Engineer: The target is the derepression protein of Escherichia coli, or possibly one domain of it: MANRKQQRARAEHLHIRSEINRRLFRATRVAQIMHINMLHERTHALSNRYCAAVFSYLAEDLAELQSLINQHR

The site is a mostly helical surface mixing hydrophobic side chains with arginines. The starting design is a 79-residue minibinder: HTKMELLYAKILDIVADLAEEHEDEREGIDPDDFIERIFDLAKEKVDEIVDGDEELEANREEIEELMEIIKEKFKILAN

Predicted complex (target, then binder):
Amino acid sequence: MANRKQQRARAEHLHIRSEINRRLFRATRVAQIMHINMLHERTHALSNRYCAAVFSYLAEDLAELQSLINQHR
Amino acid sequence: HTKMELLYAKILDIVADLAEEHEDEREGIDPDDFIERIFDLAKEKVDEIVDGDEELEANREEIEELMEIIKEKFKILAN
């Protein structure tokens, strides 16, 4: 049976993996929504400023995701 | 970025997180009904943010319009 330190390390590893997956899923959906937004120029297309804010937020998410991946290695 | 621009980005994250959290509920239901449920949940979280901010509260009608626009985009994605 694994000791408490090994159990904590395993739990943290699973948590980090779960967090990576969650952030990847979220980033994927945001990119897909922005793709749809750009295709539907005749309807409620966002102004450039709204799009810029979304891409800025997405860039921060991806940077944090990369950091988590590096920690997991 | 303005508070409204940042809120829009935040709404996308909230909806995406809820959709992931409730992914197991998608099987066997109409994708439109699933998106409606996700947005019912998202409205509670968005209302908490808006109620706590005087500037956002002043723009509640616009925020509700944005929520409907985002909902339709998620329905397109889920089709």

Analyst: It meets that site mainly through helices 1 and 3. All structures and binding effects here are computed, not measured. Each mutant is compared with the parent, meaning the best design so far.

Engineer: How would you classify the effect of M4F with E5I on binding?

Analyst: Predicted binding is greatly decreased. In helix 1, Met4 only grazes the target's Tyr50, while Glu5 lies against that ring and forms a salt bridge with target Arg49. The mutant has no reliable pose. Isoleucine cannot keep the charge pair, a plausible cause, though the phenylalanine may contribute.

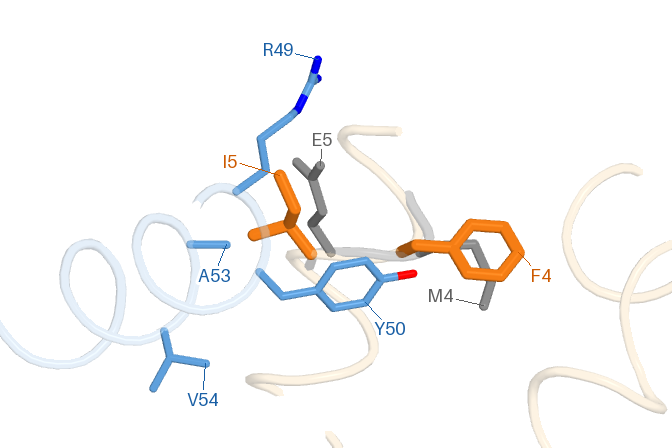
E5I and M4F are overlaid on the parent's pose near target Arg49 and Tyr50, with old side chains gray, new ones orange and target residues blue. Only one of the repeated predictions is pictured each time, with dashes for its possible hydrogen bonds; the text goes by what most predictions agree on, which may be fewer bonds.

Engineer: Does F74M enhance binding?

Analyst: No, it sharply reduces predicted binding. Phe74, in helix 3, rests on the target's Ile33, and with methionine the binder cannot be placed confidently. A flexible chain may give less support than the rigid ring.

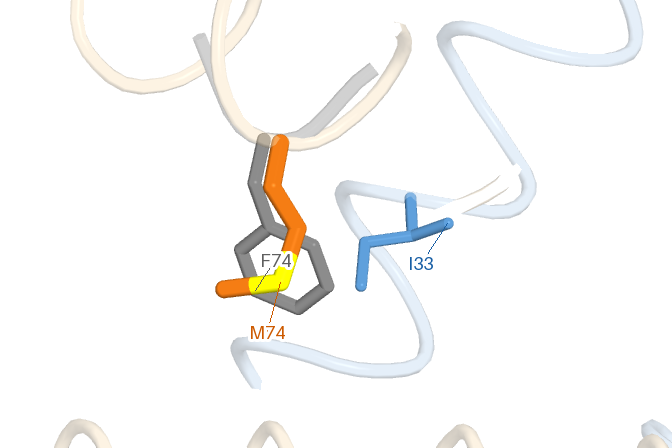
F74M is shown beside target Ile33.

Engineer: I'm deciding whether to order E20N with K73F. Is it better or worse than the parent?

Analyst: Far worse; modelled binding drops, and no convincing complex emerges. In the parent, Glu20 touches target Phe25, while Lys73 lies along target Ile33 and hydrogen-bonds to Asn37. Phenylalanine cannot make that bond, but either replacement could be responsible.

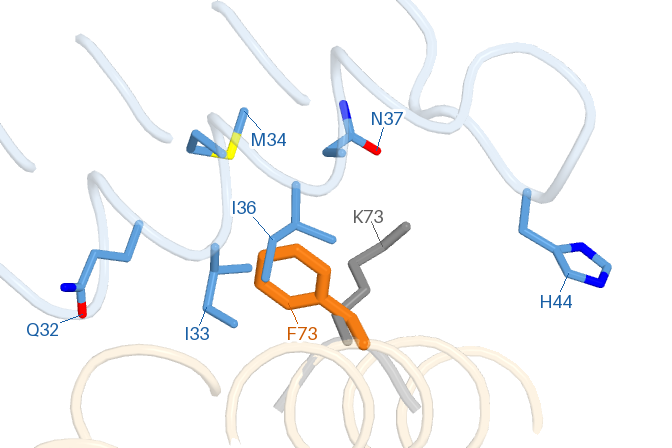
K73F is overlaid on the parent's pose near target Ile33, Ile36 and Asn37.

Engineer: Is A9W tolerated without loss of affinity?

Analyst: Yes, with predicted affinity about unchanged. Ala9 in helix 1 meets the target's Val54 and Tyr57, and tryptophan also reaches its Val30, Leu58 and Asp61. Meanwhile, binder Asp13 stops leaning on target Tyr57. There seems to be room for bulk but no net reward, so alanine stays.

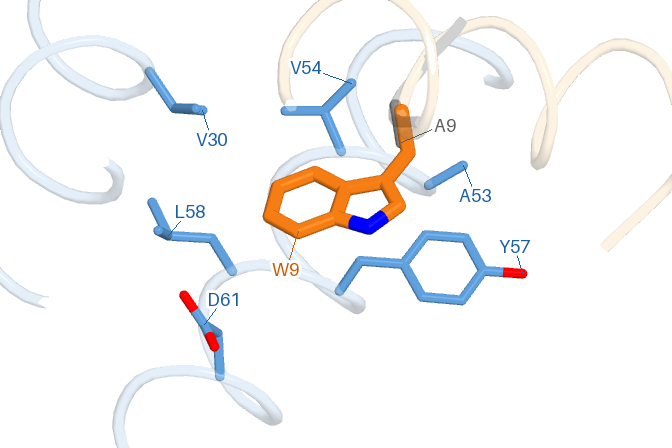
A9W is shown among target Val30, Val54, Tyr57, Leu58 and Asp61.

Engineer: Evaluate the effect of E5Y on affinity.

Analyst: Computed affinity decreases steeply, leaving no trustworthy pose. This time Glu5 changes alone, which suggests that its salt bridge to target Arg49 matters, although the ring might also fit poorly.

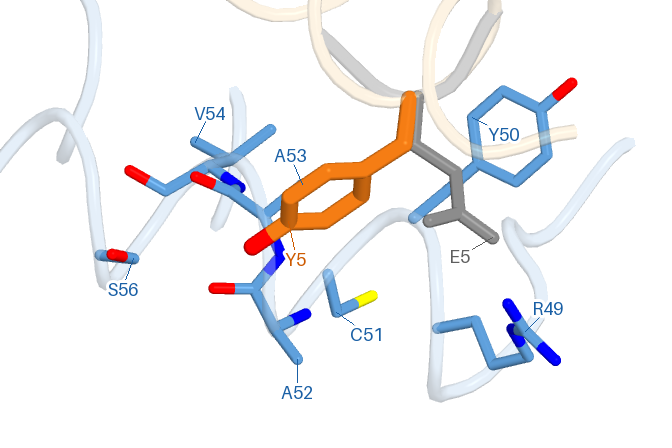
E5Y is overlaid on the parent's pose near target Arg49, Tyr50 and Ala53.

Engineer: If A16I and L77F were the only differences from the parent, would binding remain the same?

Analyst: Yes, it is expected to stay about the same. Ile16 keeps alanine's contacts with target Arg26 and Arg29 and adds Val30. Phe77 keeps leucine's with target Gln32, Ile33 and Ile36 and adds Arg29. However, binder Leu12 loses target Val30 and Ile33, and binder Asp17 loses its salt bridge to target Arg22. Gains and losses may cancel, and neither replacement is kept.

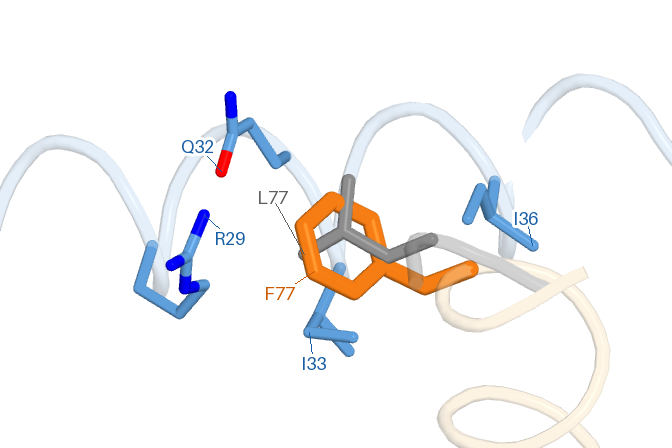
L77F is shown with target Arg29, Gln32, Ile33 and Ile36.

Engineer: With H1M and A16V, is binding increased, decreased or unchanged?

Analyst: Decreased, by prediction. In the binder's opening loop, His1 touches target Ala52 and Ala53, whereas methionine keeps only Ala53. Val16 adds target Phe25, but binder Leu12 loses target Ile33. The lost packing may explain the decline, which cannot be assigned to either replacement.

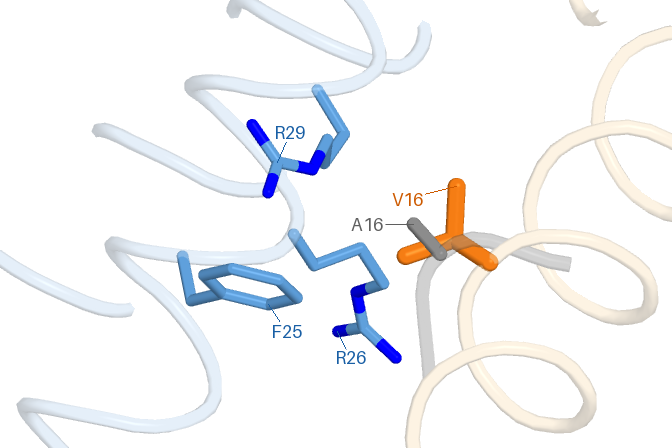
A16V is shown with target Phe25, Arg26 and Arg29.

Engineer: Does A9I combined with F74M enhance binding?

Analyst: No, it greatly reduces predicted binding. The parent's Ala9 sits against target Val54 and Tyr57, and its Phe74 against target Ile33, but the mutant's placement is uncertain. F74M alone is similarly damaging, so this says little about isoleucine at position 9.

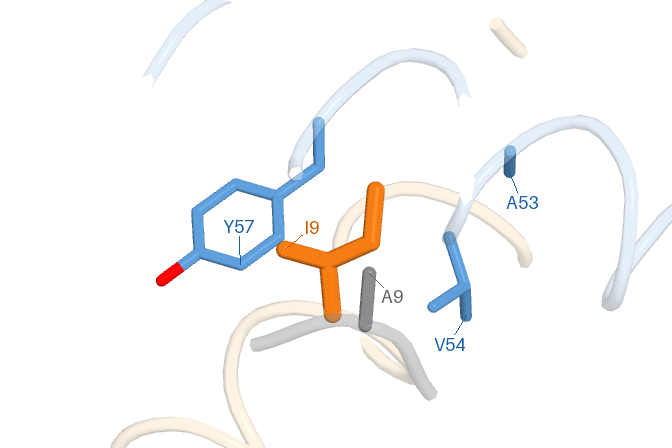
A9I is shown near target Ala53, Val54 and Tyr57.

Engineer: If I order E5K with Y8E, should I expect better or worse binding?

Analyst: Much worse; modelled binding falls, with no dependable pose. Lys5 would put a positive charge by the target's Arg49. Glu8 would put a carboxylate where tyrosine covers the target's Leu46, Tyr50 and Val54. Both look unfavorable, though their effects are not separated.

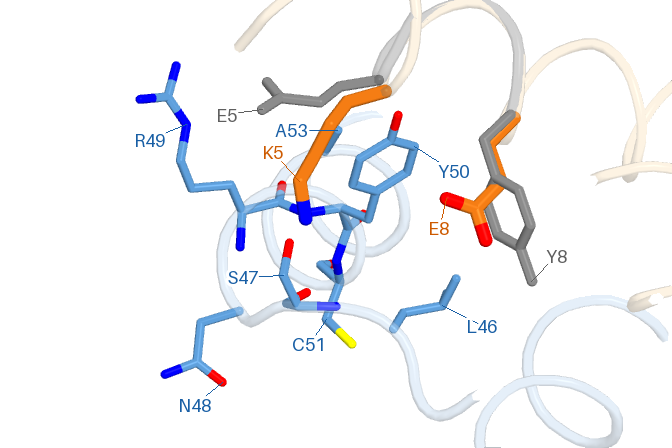
E5K and Y8E are overlaid on the parent's pose near target Leu46, Arg49 and Tyr50.

Engineer: Are F74W and I76N tolerated together?

Analyst: No, much of the predicted affinity is lost, and the arrangement is unresolved. In helix 3, Phe74 and Ile76 cover the target's Ile33 and Ile36, respectively. Tryptophan may be too large, or asparagine too polar, for this hydrophobic patch.

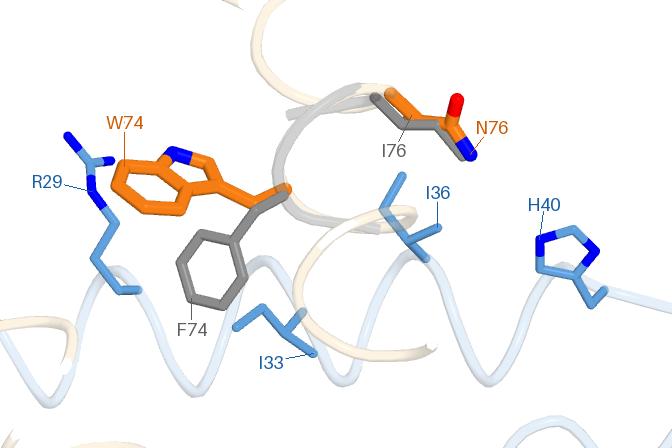
F74W and I76N are shown with target Arg29, Ile33, Ile36 and His40.

Engineer: What effect does E20Y have on affinity?

Analyst: Predicted affinity increases greatly. Glu20 in helix 1 touches only the target's Phe25, while tyrosine also lies against its Asn21 and Arg22. A broad ring probably covers this aromatic and polar surface better than a carboxylate does. This mutant becomes the parent.

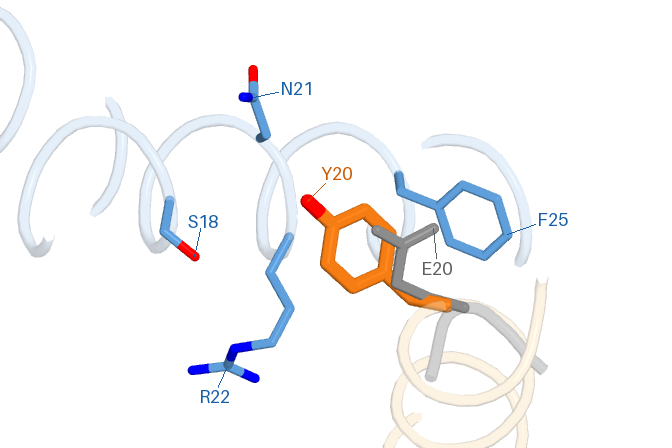
E20Y is shown with target Ser18, Asn21, Arg22 and Phe25.

Engineer: If Y20W were the only difference, would binding remain the same?

Analyst: Yes, computed binding remains about the same. Tryptophan meets the target's Asn21, Arg22 and Phe25 just as tyrosine does, suggesting that the flat ring matters more than the hydroxyl. Tyr20 stays.

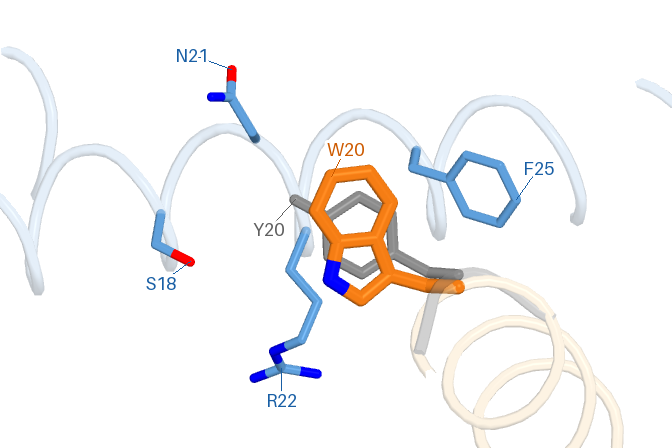
Y20W is shown with target Asn21, Arg22 and Phe25.

Engineer: Classify the effect of H1I with E62I.

Analyst: Predicted binding is decreased. Ile1 keeps target Ala53 but loses Ala52, as methionine does. In helix 3, Glu62 only brushes target Tyr50 in this parent, and isoleucine finds no lasting partner. Other contacts appear, including a salt bridge from binder Asp13 to target Arg26, so the contacts do not clearly explain the decline.

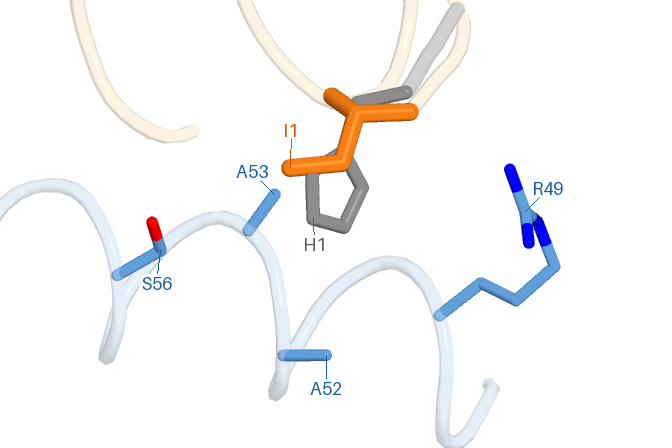
H1I is shown near target Arg49, Ala52, Ala53 and Ser56.

Engineer: Does Y8L with L77D enhance binding?

Analyst: Yes, it enhances predicted binding. Leu8 keeps target Tyr50 but gives up tyrosine's contacts with target Leu46 and Val54. Asp77, in helix 3, retains leucine's neighbors and adds a salt bridge to target Arg29. Elsewhere, binder Asp13 pairs with target Arg26, and binder Glu62 hydrogen-bonds to target Tyr50. Better charge pairing is a plausible reason, but neither replacement is tested alone. Both are carried forward.

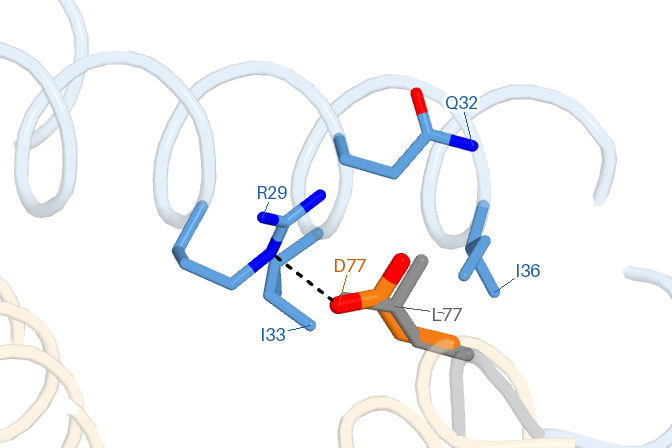
L77D is shown with target Arg29, Gln32, Ile33 and Ile36.

Engineer: I'm considering ordering M4V with A19I. Does it bind better or worse than the parent?

Analyst: Better; modelled binding improves. Met4 and Ala19 scarcely reach the target's Tyr50 and Phe25, respectively, whereas Val4 and Ile19 settle against those rings. Branched hydrophobic side chains may seat helix 1 more snugly at these widely spaced points, though their separate contributions are unknown. Both join the parent.

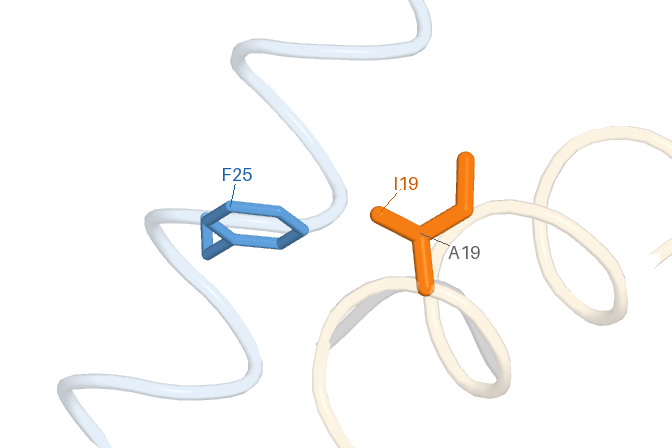
A19I is shown beside target Phe25.

Engineer: Is L12R with I69M tolerated without loss of affinity?

Analyst: No, predicted affinity falls heavily, and no credible pose remains. Leu12, midway along helix 1, contacts the target's Val30 and Val54, while Ile69 in helix 3 touches His44 in a target loop. Burying arginine between valines is the likelier problem, but I69M may share the blame.

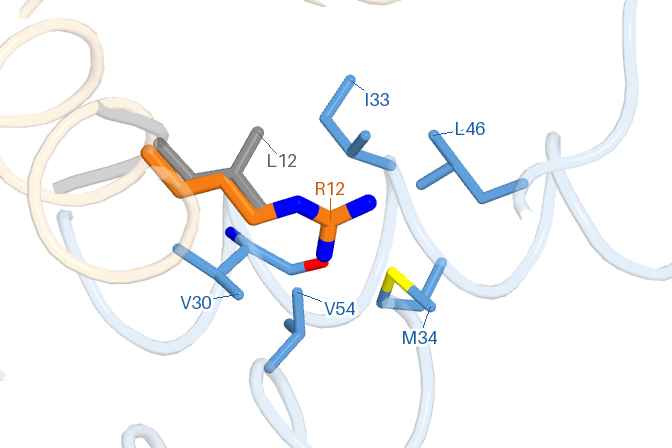
L12R is overlaid on the parent's pose among target Val30, Ile33, Met34 and Val54.

Engineer: Evaluate F74M on the present parent.

Analyst: Computed affinity decreases, though less severely than on the starting design. Methionine touches target Ile33 as phenylalanine does, but neighboring binder Lys73 loses its packing against target Ile33 and Ile36. Although binder Leu8 and Leu12 gain contacts, the ring may be better at holding helix 3 in place. Phe74 stays.

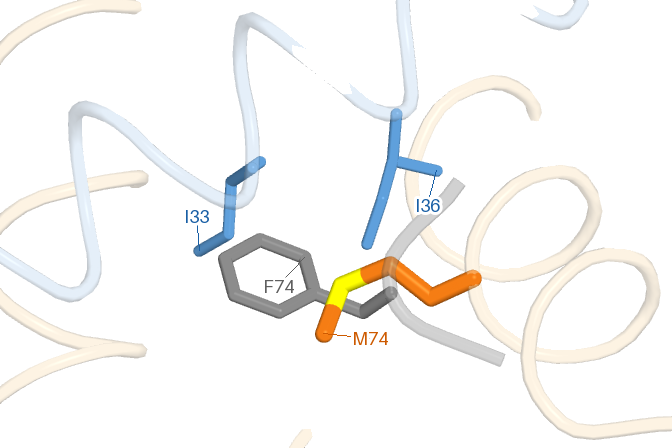
F74M is shown near target Ile33 and Ile36, with the parent overlaid on the mutant's pose.

Engineer: With K10E and Y20H as the only differences, would binding remain the same?

Analyst: Yes, it is predicted to be about the same. Position 10 in helix 1 touches target Tyr57 with either charge. His20 keeps target Arg22 and Phe25 but loses Asn21, consistent with a smaller ring sufficing, although the replacements could offset each other. Neither is kept.

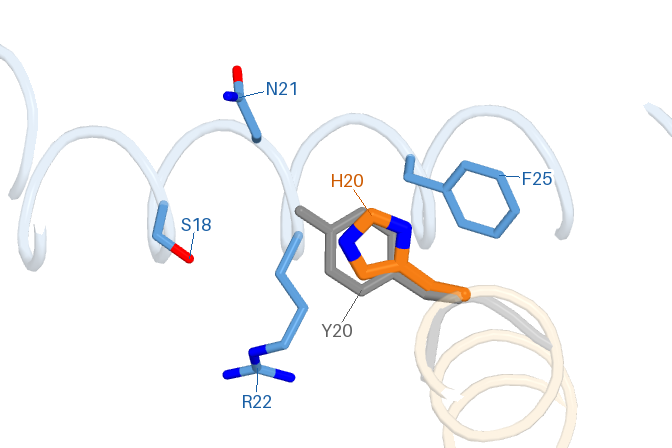
Y20H is shown with target Asn21, Arg22 and Phe25.

Engineer: Which design is best overall?

Analyst: The one carrying M4V, Y8L, A19I, E20Y and L77D. Its interface is modelled with confidence, and its predicted binding is far better than the start's. Its sequence is: HTKVELLLAKILDIVADLIYEHEDEREGIDPDDFIERIFDLAKEKVDEIVDGDEELEANREEIEELMEIIKEKFKIDAN

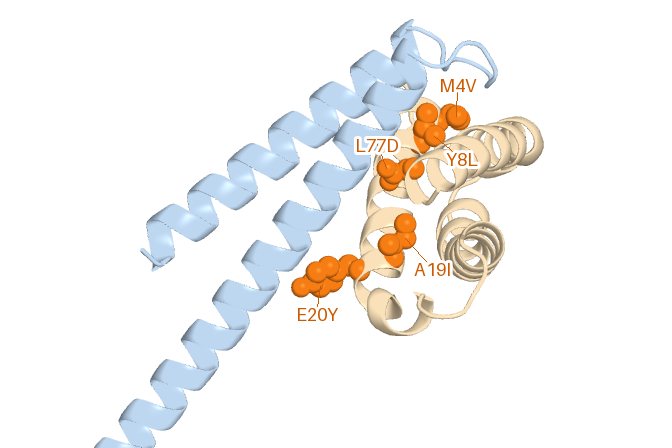
The final complex is shown with the target pale blue, the binder pale orange and side chains that differ from the start as orange spheres.

Engineer: What does this target want from a binder?

Analyst: The predictions favor hydrophobic packing bordered by acidic side chains. The clearest gain is an aromatic ring at binder position 20, against target Arg22 and Phe25, with tyrosine and tryptophan about equal. Single replacements also support keeping Glu5 opposite target Arg49 and Phe74 on target Ile33.

Evidence from paired replacements is less certain. It favors Val4 and Leu8 by target Tyr50, Ile19 on target Phe25, and Asp77 beside target Arg29. It also suggests keeping Leu12 against target Val30 and Val54, Ile76 on target Ile36, and Lys73 as a hydrogen-bond donor to target Asn37. The binder's Asp13 and Asp17 pair with target arginines too, but are never varied.

The predictions disfavor removing the acid at binder position 5 or the ring at 74, and probably placing charges at 8 or 12. Extra bulk at 9, or at 16 and 77 together, adds contacts without improving predicted binding, so touching more of the target is not enough.